The starting design was a 124-residue nanobody with no reliably predicted position on its target, an ABM domain-containing protein from Pseudomonadota. Every structure and effect described here was computed, and none was measured.

Target sequence: MAAIIIAHFKAQEGKLAEMAEVFKASLGATRGFDGCIGLDVYVEESANMYTLIEEWESVAHYDAYLQWRIDTGIKEATASIIEGGWDNGVTIQRLGAKLDI

Starting nanobody: EVQLVESGGGLVQPGGSLRLSCAASGFTFSEYAMSWVRQAPGKGLEWIGRISIMGTAKYNPSLESLVTISRDNSKNTLYLQMNSLRAEDTATYYCARDNRKRIRSSPLDALDVWGQGTTVTVSS

Predicted structure:
């Protein structure tokens, strides 16, 4: 069953363009990681925020990917562009089962 | 300039084996999934398989027993090993860079850069 991940990235004031460059440089690896089915990037300029809508083969595949990013330094690398740093400015929703309603 | 160049095609007898190579340049090869695709004469494109940045391959179920995809990131090279070849495996073989987006509906739709192909002929 495919997993849907919604990730929000709140940018620091004036850092939207810089954050877009980080996504351009990094999302090839995300899309090519084990279990990634695909992802799209949206911007909400009024909220100074990017939202990624992601599809993965499982939540476990996503969690392995996320751990790989953390282990390779994503929190430190983005500290100057994410509002409040990674732990405060990144929100990740792991959606449960798709309901038939 | 992003480029993919296939090599290793040629004439092979039924039951034989062949390894194709794909040399990549102009982009960070290790950061992209890669695919192999083939086209038999007069037929449509057939996706063979995909290899992740971690080296994990997934295959078209109809071809899974015949092929192995591997990559060597230190040489920027993608490989396709084919075994037990049959006349119906005669085709032009392409490598392609995989750049998946969520809204894409098929493996072929994800492929944004293609090589010119190498021809494999399996003669009976």
């Amino acid at each position: 069953m495919a997993a849907i991940i919604i990730a929000h990235f709140k940018a620091q004031e004036g850092k939207l363009a810089e954050m877009a460059e980080v996504f351009k440089a990094s999302l090839g690896a995300t899309r090519g990681f084990d279990g990634c089915i695909g992802l799209d990037v949206y911007v909400e300029e009024s909220a100074n925020m990017y939202t990624l809508i992601e599809e993965w083969e499982s939540v476990a595949h996503y969690d392995a990917y996320l751990q790989w990013r953390i282990d390779t330094g994503i929190k430190e690398a983005t500290a100057s562009i994410i509002e409040g740093g990674w732990d405060n400015g990144v929100t990740i929703q792991r959606l449960g089962a798709k309901l038939d309603i | 300039e992003v480029q993919l160049v296939e090599s290793g095609g040629g004439l092979v007898q039924p039951g034989g084996s062949l390894r194709l190579s794909c040399a990549a340049s102009g982009f960070t090869f290790s950061e992209y999934a890669m695919s192999w695709v083939r086209q038999a004469p007069g037929k449509g494109l057939e996706w063979i398989g995909r290899i992740s940045i971690m080296g994990t391959a997934k295959y078209n179920p109809s071809l899974e027993s015949l092929v192995t995809i591997s990559r060597d990131n230190s040489k920027n090279t993608l490989y396709l090993q084919m075994n037990s070849l049959r006349a119906e495996d005669t085709a032009t073989y392409y490598c392609a860079r995989d750049n998946r987006k969520r809204i894409r509906s098929s493996p072929l739709d994800a492929l944004d850069v293609w090589g010119q192909g190498t021809t494999v002929t399996v003669s009976s």

Each candidate was made from the best design so far, called the reference, and compared with it. Residues are numbered sequentially along each chain, not by an antibody scheme.

## Candidate 1: A33H

The predicted effect of A33H on binding was detrimental. It replaced a methyl group in CDR1 with a larger, polar ring. Neither version had a dependable placement on the target, so contacts could not explain the loss.

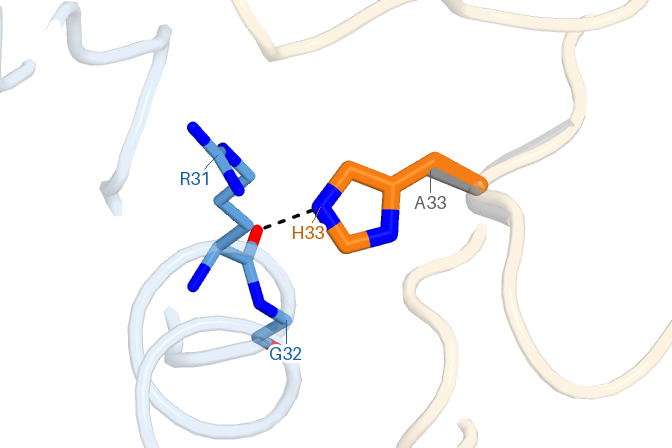
A33H by target R31 and G32, with the old binder laid onto the new pose (old side chain gray, new orange, target residues blue). Each close-up shows one of several predicted models, with close polar atoms joined by dashes; the text goes by what most predictions agree on, which may be fewer bonds.

## Candidate 2: I53V

The computed verdict on I53V was reduced binding. Valine kept this CDR2 position branched and hydrophobic but removed a carbon. The binder's placement stayed uncertain.

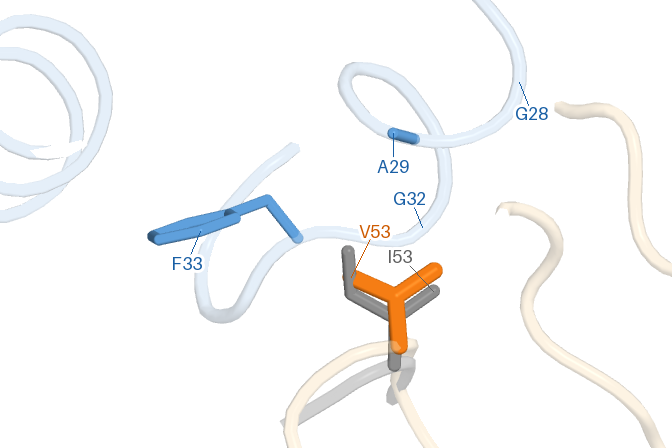
I53V with target G28, A29, G32 and F33.

## Candidate 3: S52Q

S52Q was predicted to be affinity-reducing. Glutamine offered a longer polar reach from CDR2 than serine, but no trustworthy interface emerged.

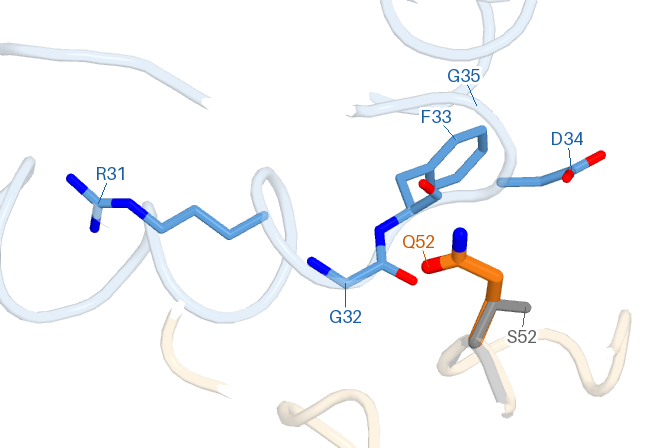
S52Q beside target residues R31 through G35.

## Candidate 4: S52L

Predicted affinity for the S52L variant went down. Hydrophobic leucine, like polar glutamine, enlarged this CDR2 side chain without settling the binder on the target.

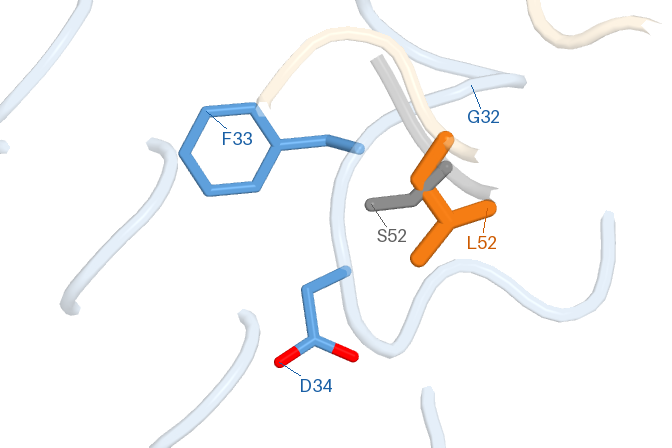
S52L with target G32, F33 and D34.

## Candidate 5: R100E

Once R100E was introduced, the nanobody was modelled as a weaker binder. The change turned a positive charge in CDR3 negative, and the binding mode remained unresolved.

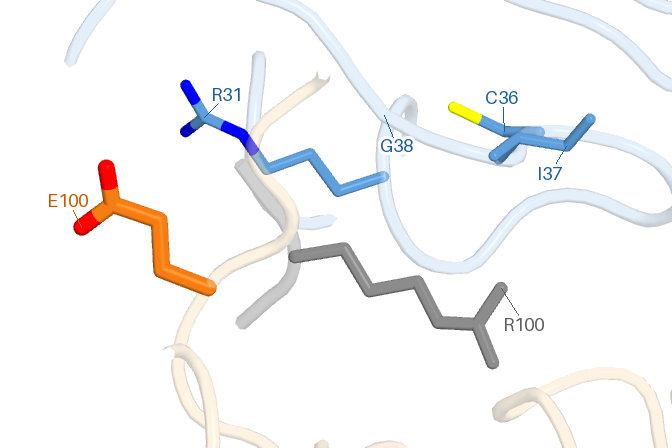
R100E near target R31, C36, I37 and G38.

## Candidate 6: R100Y

Relative to the reference, R100Y was expected to be detrimental to binding. A neutral aromatic side chain replaced the flexible CDR3 arginine, again without reliable contacts to interpret.

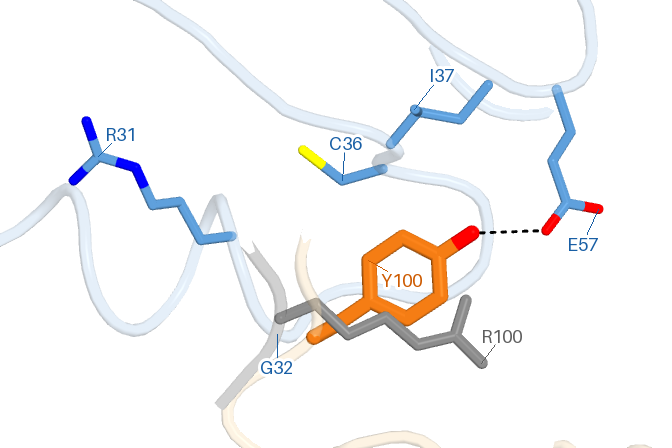
R100Y near target R31, I37 and E57, with the old binder laid onto the new pose.

## Candidate 7: R100W

The modelled effect of R100W on binding was unfavorable. The larger ring also left the placement uncertain, and the starting design remained the reference.

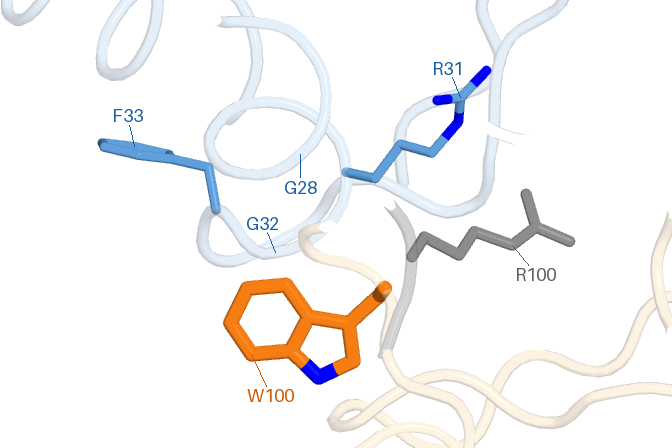
R100W near target G28, R31 and F33, with the old binder superimposed on the new pose.

## Candidate 8: R102F

The predicted verdict on R102F was improved binding, and this candidate became the reference. The nanobody now had a well-defined position. In CDR3, F102 lay against target strand residues I4, L39, D40, I53, E54 and E55, with a backbone-to-backbone hydrogen bond to L39 and another from its backbone to D40.

The target's I4, L39 and I53 offered a hydrophobic surface that probably suited a phenyl ring better than arginine, whose charge is costly to remove from water.

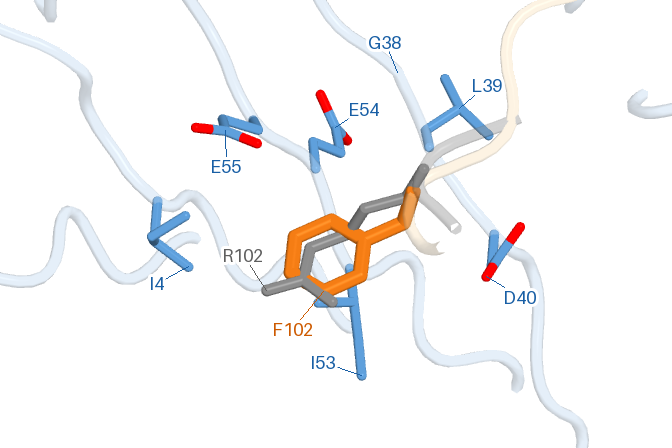
R102F among target I4, L39, D40, I53, E54 and E55.

## Candidate 9: I53T

I53T was computed to be strongly affinity-reducing. The binder's I53, in CDR2, had rested on target A29, G32 and F33 and shared a backbone hydrogen bond with G32. With threonine, the placement became unreliable. A smaller, hydroxyl-bearing side chain presumably covered this nonpolar patch poorly.

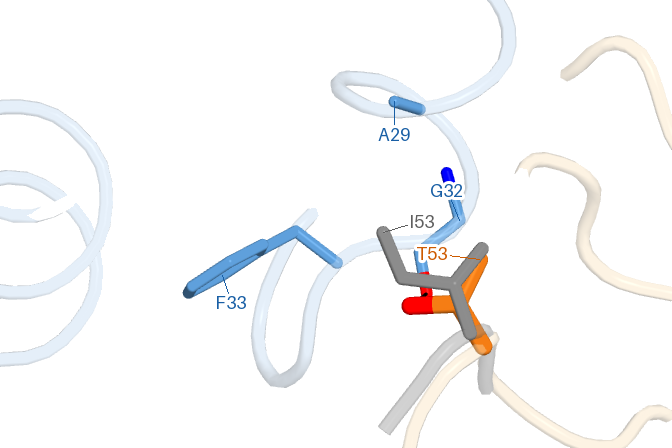
I53T with target A29, G32 and F33.

## Candidate 10: F102W

Predicted affinity for the F102W variant fell. Phenylalanine had fitted against the target strands around I4, L39 and I53, whereas tryptophan left no dependable interface. Aromatic character alone was apparently insufficient, and the double ring may have been too large.

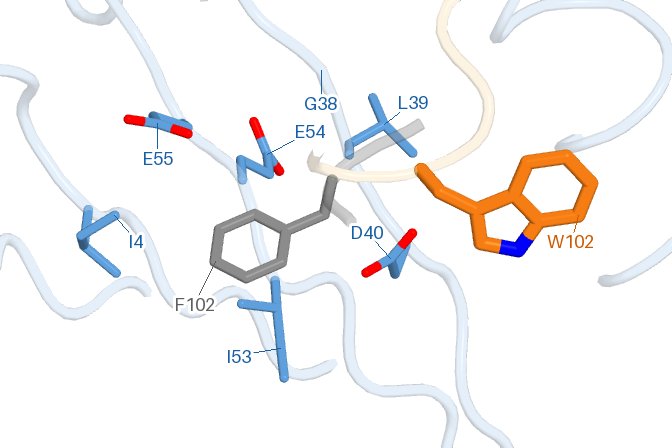
F102W among target I4, L39, D40, I53, E54 and E55.

## Candidate 11: I53F

With I53F, the nanobody was predicted to be a much weaker binder. The CDR2 contacts with target A29, G32 and F33 gave way to an uncertain placement. Since valine, threonine and phenylalanine all fared worse, the site seemed to favor isoleucine's size and shape as well as its hydrophobicity.

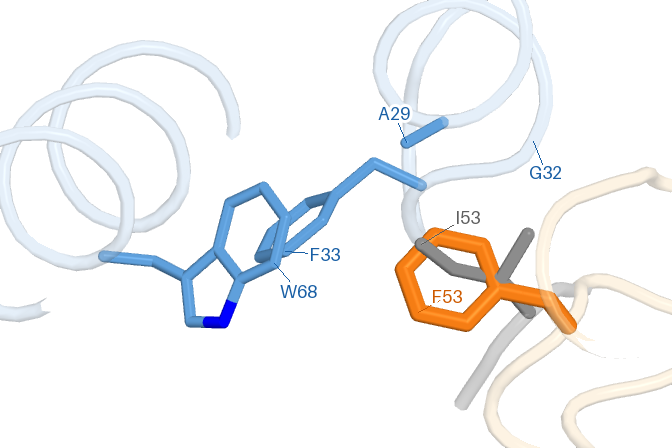
I53F beside target A29, G32, F33 and W68.

## Candidate 12: R100K

R100K was expected to bind less well than the reference. In CDR3, R100 had leaned on target I37 and made hydrogen bonds through its backbone to target R31 and L39. Lysine preserved the charge but not the defined binding mode, suggesting that arginine's length or flat guanidinium group mattered.

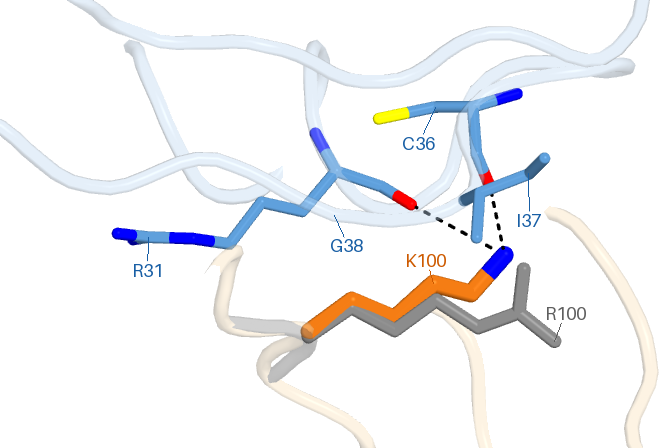
R100K near target R31, C36, I37 and G38.

## Candidate 13: K101P

The predicted effect of K101P on binding was strongly favorable, and the change was carried forward. K101 had held a positive CDR3 charge close to the target's positive R31. Proline only grazed target R31 and the stretch from I37 to D40.

With so little direct contact, the gain plausibly came from relieving repulsion. Proline may also have stiffened the loop between the binder's R100 and F102, and this candidate could not separate the two explanations.

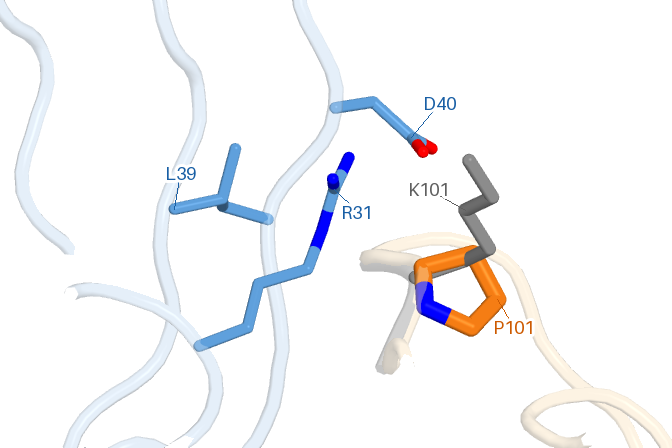
K101P with target R31, L39 and D40.

## Candidate 14: I103H

The modelled verdict on I103H was improved binding, making this the new reference. The backbone of I103, in CDR3, had hydrogen-bonded to target D40, while histidine made no persistent target contact.

Elsewhere, the binder's E31 gained packing against target A29, and its R104 exchanged a salt bridge with target E55 for a hydrogen bond to the backbone of target I37. The benefit may therefore have been indirect, arising from how the loops settled.

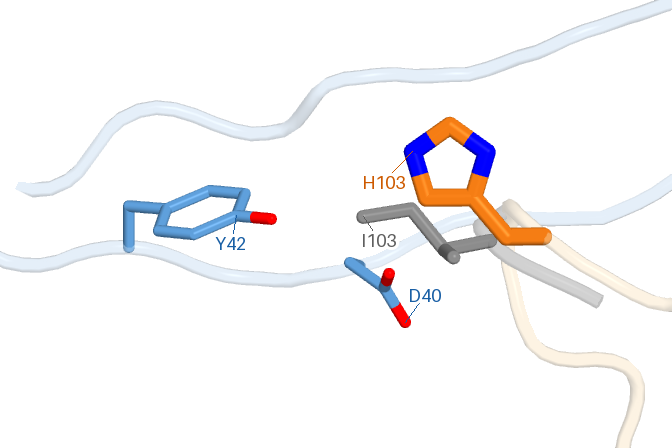
I103H beside target D40 and Y42.

## Candidate 15: E31T

E31T was predicted to be sharply affinity-reducing. At this CDR1 position, both residues touched target A29 and shared a backbone hydrogen bond with it, so the local contacts did not explain the drop. In CDR2, however, M54 lost its packing against target F33, which hinted at a wider disturbance.

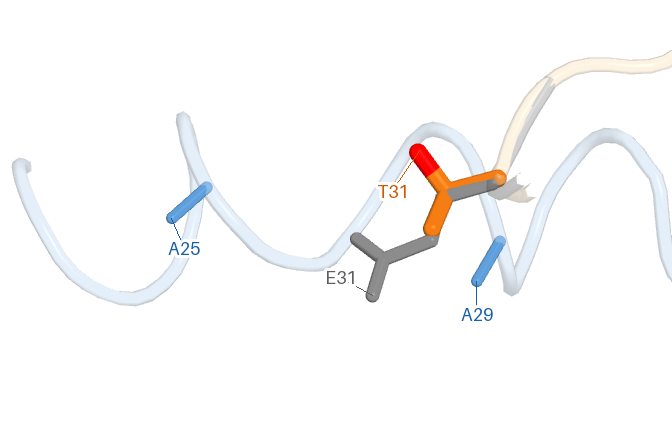
E31T with target A25 and A29.

## Candidate 16: Y32F

Predicted affinity for the Y32F variant stayed about the same, and the reference kept its tyrosine. Either ring at this CDR1 position lay against G28 in a target helix, suggesting that the hydroxyl contributed little.

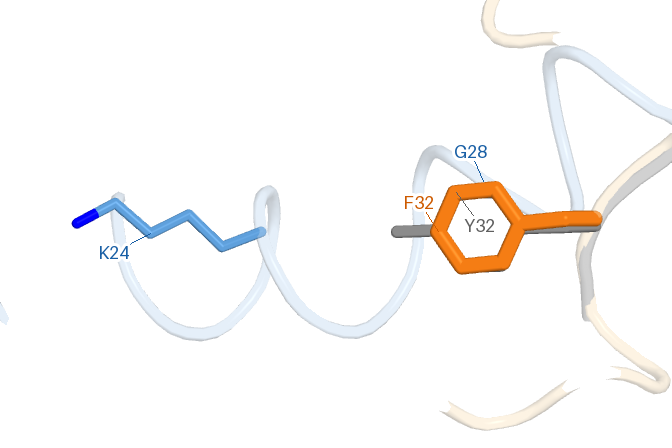
Y32F near target K24 and G28.

## Candidate 17: S52T

Once S52T was introduced, the nanobody was modelled as a tighter binder and became the reference. Threonine retained serine's hydrogen bond from CDR2 to target D34 and added packing against that residue. Its extra methyl group probably improved the fit while preserving the hydroxyl, which the earlier glutamine and leucine changes had removed.

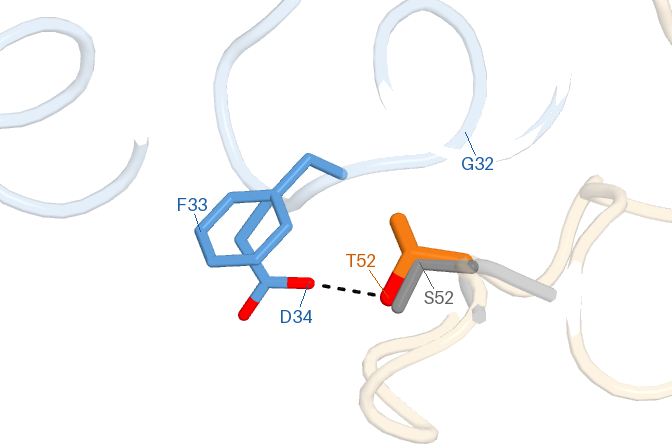
S52T with target G32, F33 and D34.

## Candidate 18: Y32W

Relative to the reference, Y32W was expected to weaken binding, and it was not kept. Tryptophan in CDR1 still rested on target G28, so the contacts gave no clear cause. A single ring, as in tyrosine or phenylalanine, may have suited the helix surface better.

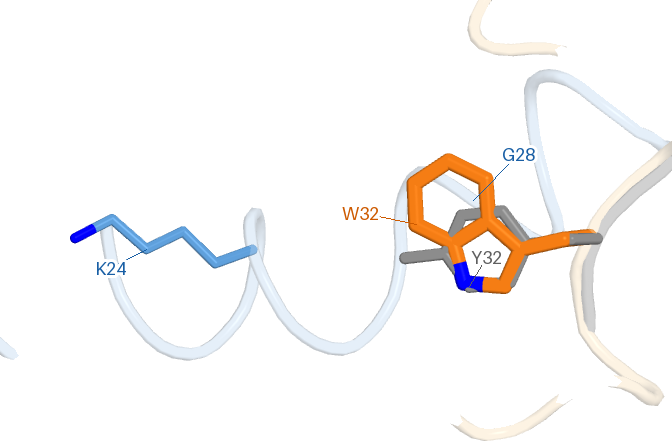
Y32W near target K24 and G28.

## The final design and the target's preferences

The best design was candidate 17, carrying S52T+K101P+R102F+I103H. It was predicted to bind far better than the start, with a confidently modelled interface.

Final nanobody: EVQLVESGGGLVQPGGSLRLSCAASGFTFSEYAMSWVRQAPGKGLEWIGRITIMGTAKYNPSLESLVTISRDNSKNTLYLQMNSLRAEDTATYYCARDNRPFHRSSPLDALDVWGQGTTVTVSS

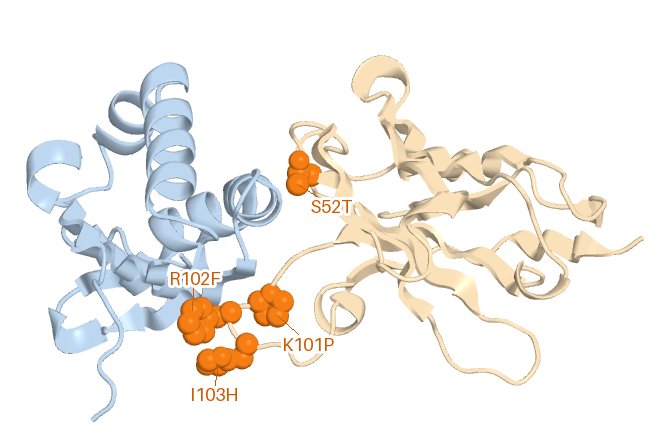
The final complex, with the target pale blue, the binder pale orange and side chains that differ from the start as orange spheres.

In CDR3, the predictions favored phenylalanine at 102 against the target's hydrophobic strand residues and arginine at 100 against target I37, both with backbone hydrogen bonds to target L39. They preferred uncharged proline at 101, near target R31, and histidine at 103, whose contribution seemed indirect.

In CDR2, they favored isoleucine at 53 on target A29, G32 and F33, and a small hydroxyl-bearing residue at 52, preferably threonine, facing target D34. The binder's M54 and T56 also met D34, while its R50 bonded to the backbone of target R31 and its K58 paired with target E57, although these positions were never varied. In CDR1, the preference was for glutamate at 31 and a single aromatic ring at 32 against the target helix.

The predictions argued against a positive charge at binder position 101 or 102, tryptophan at 32 or 102, threonine at 31, and even conservative replacements of the binder's I53 or R100.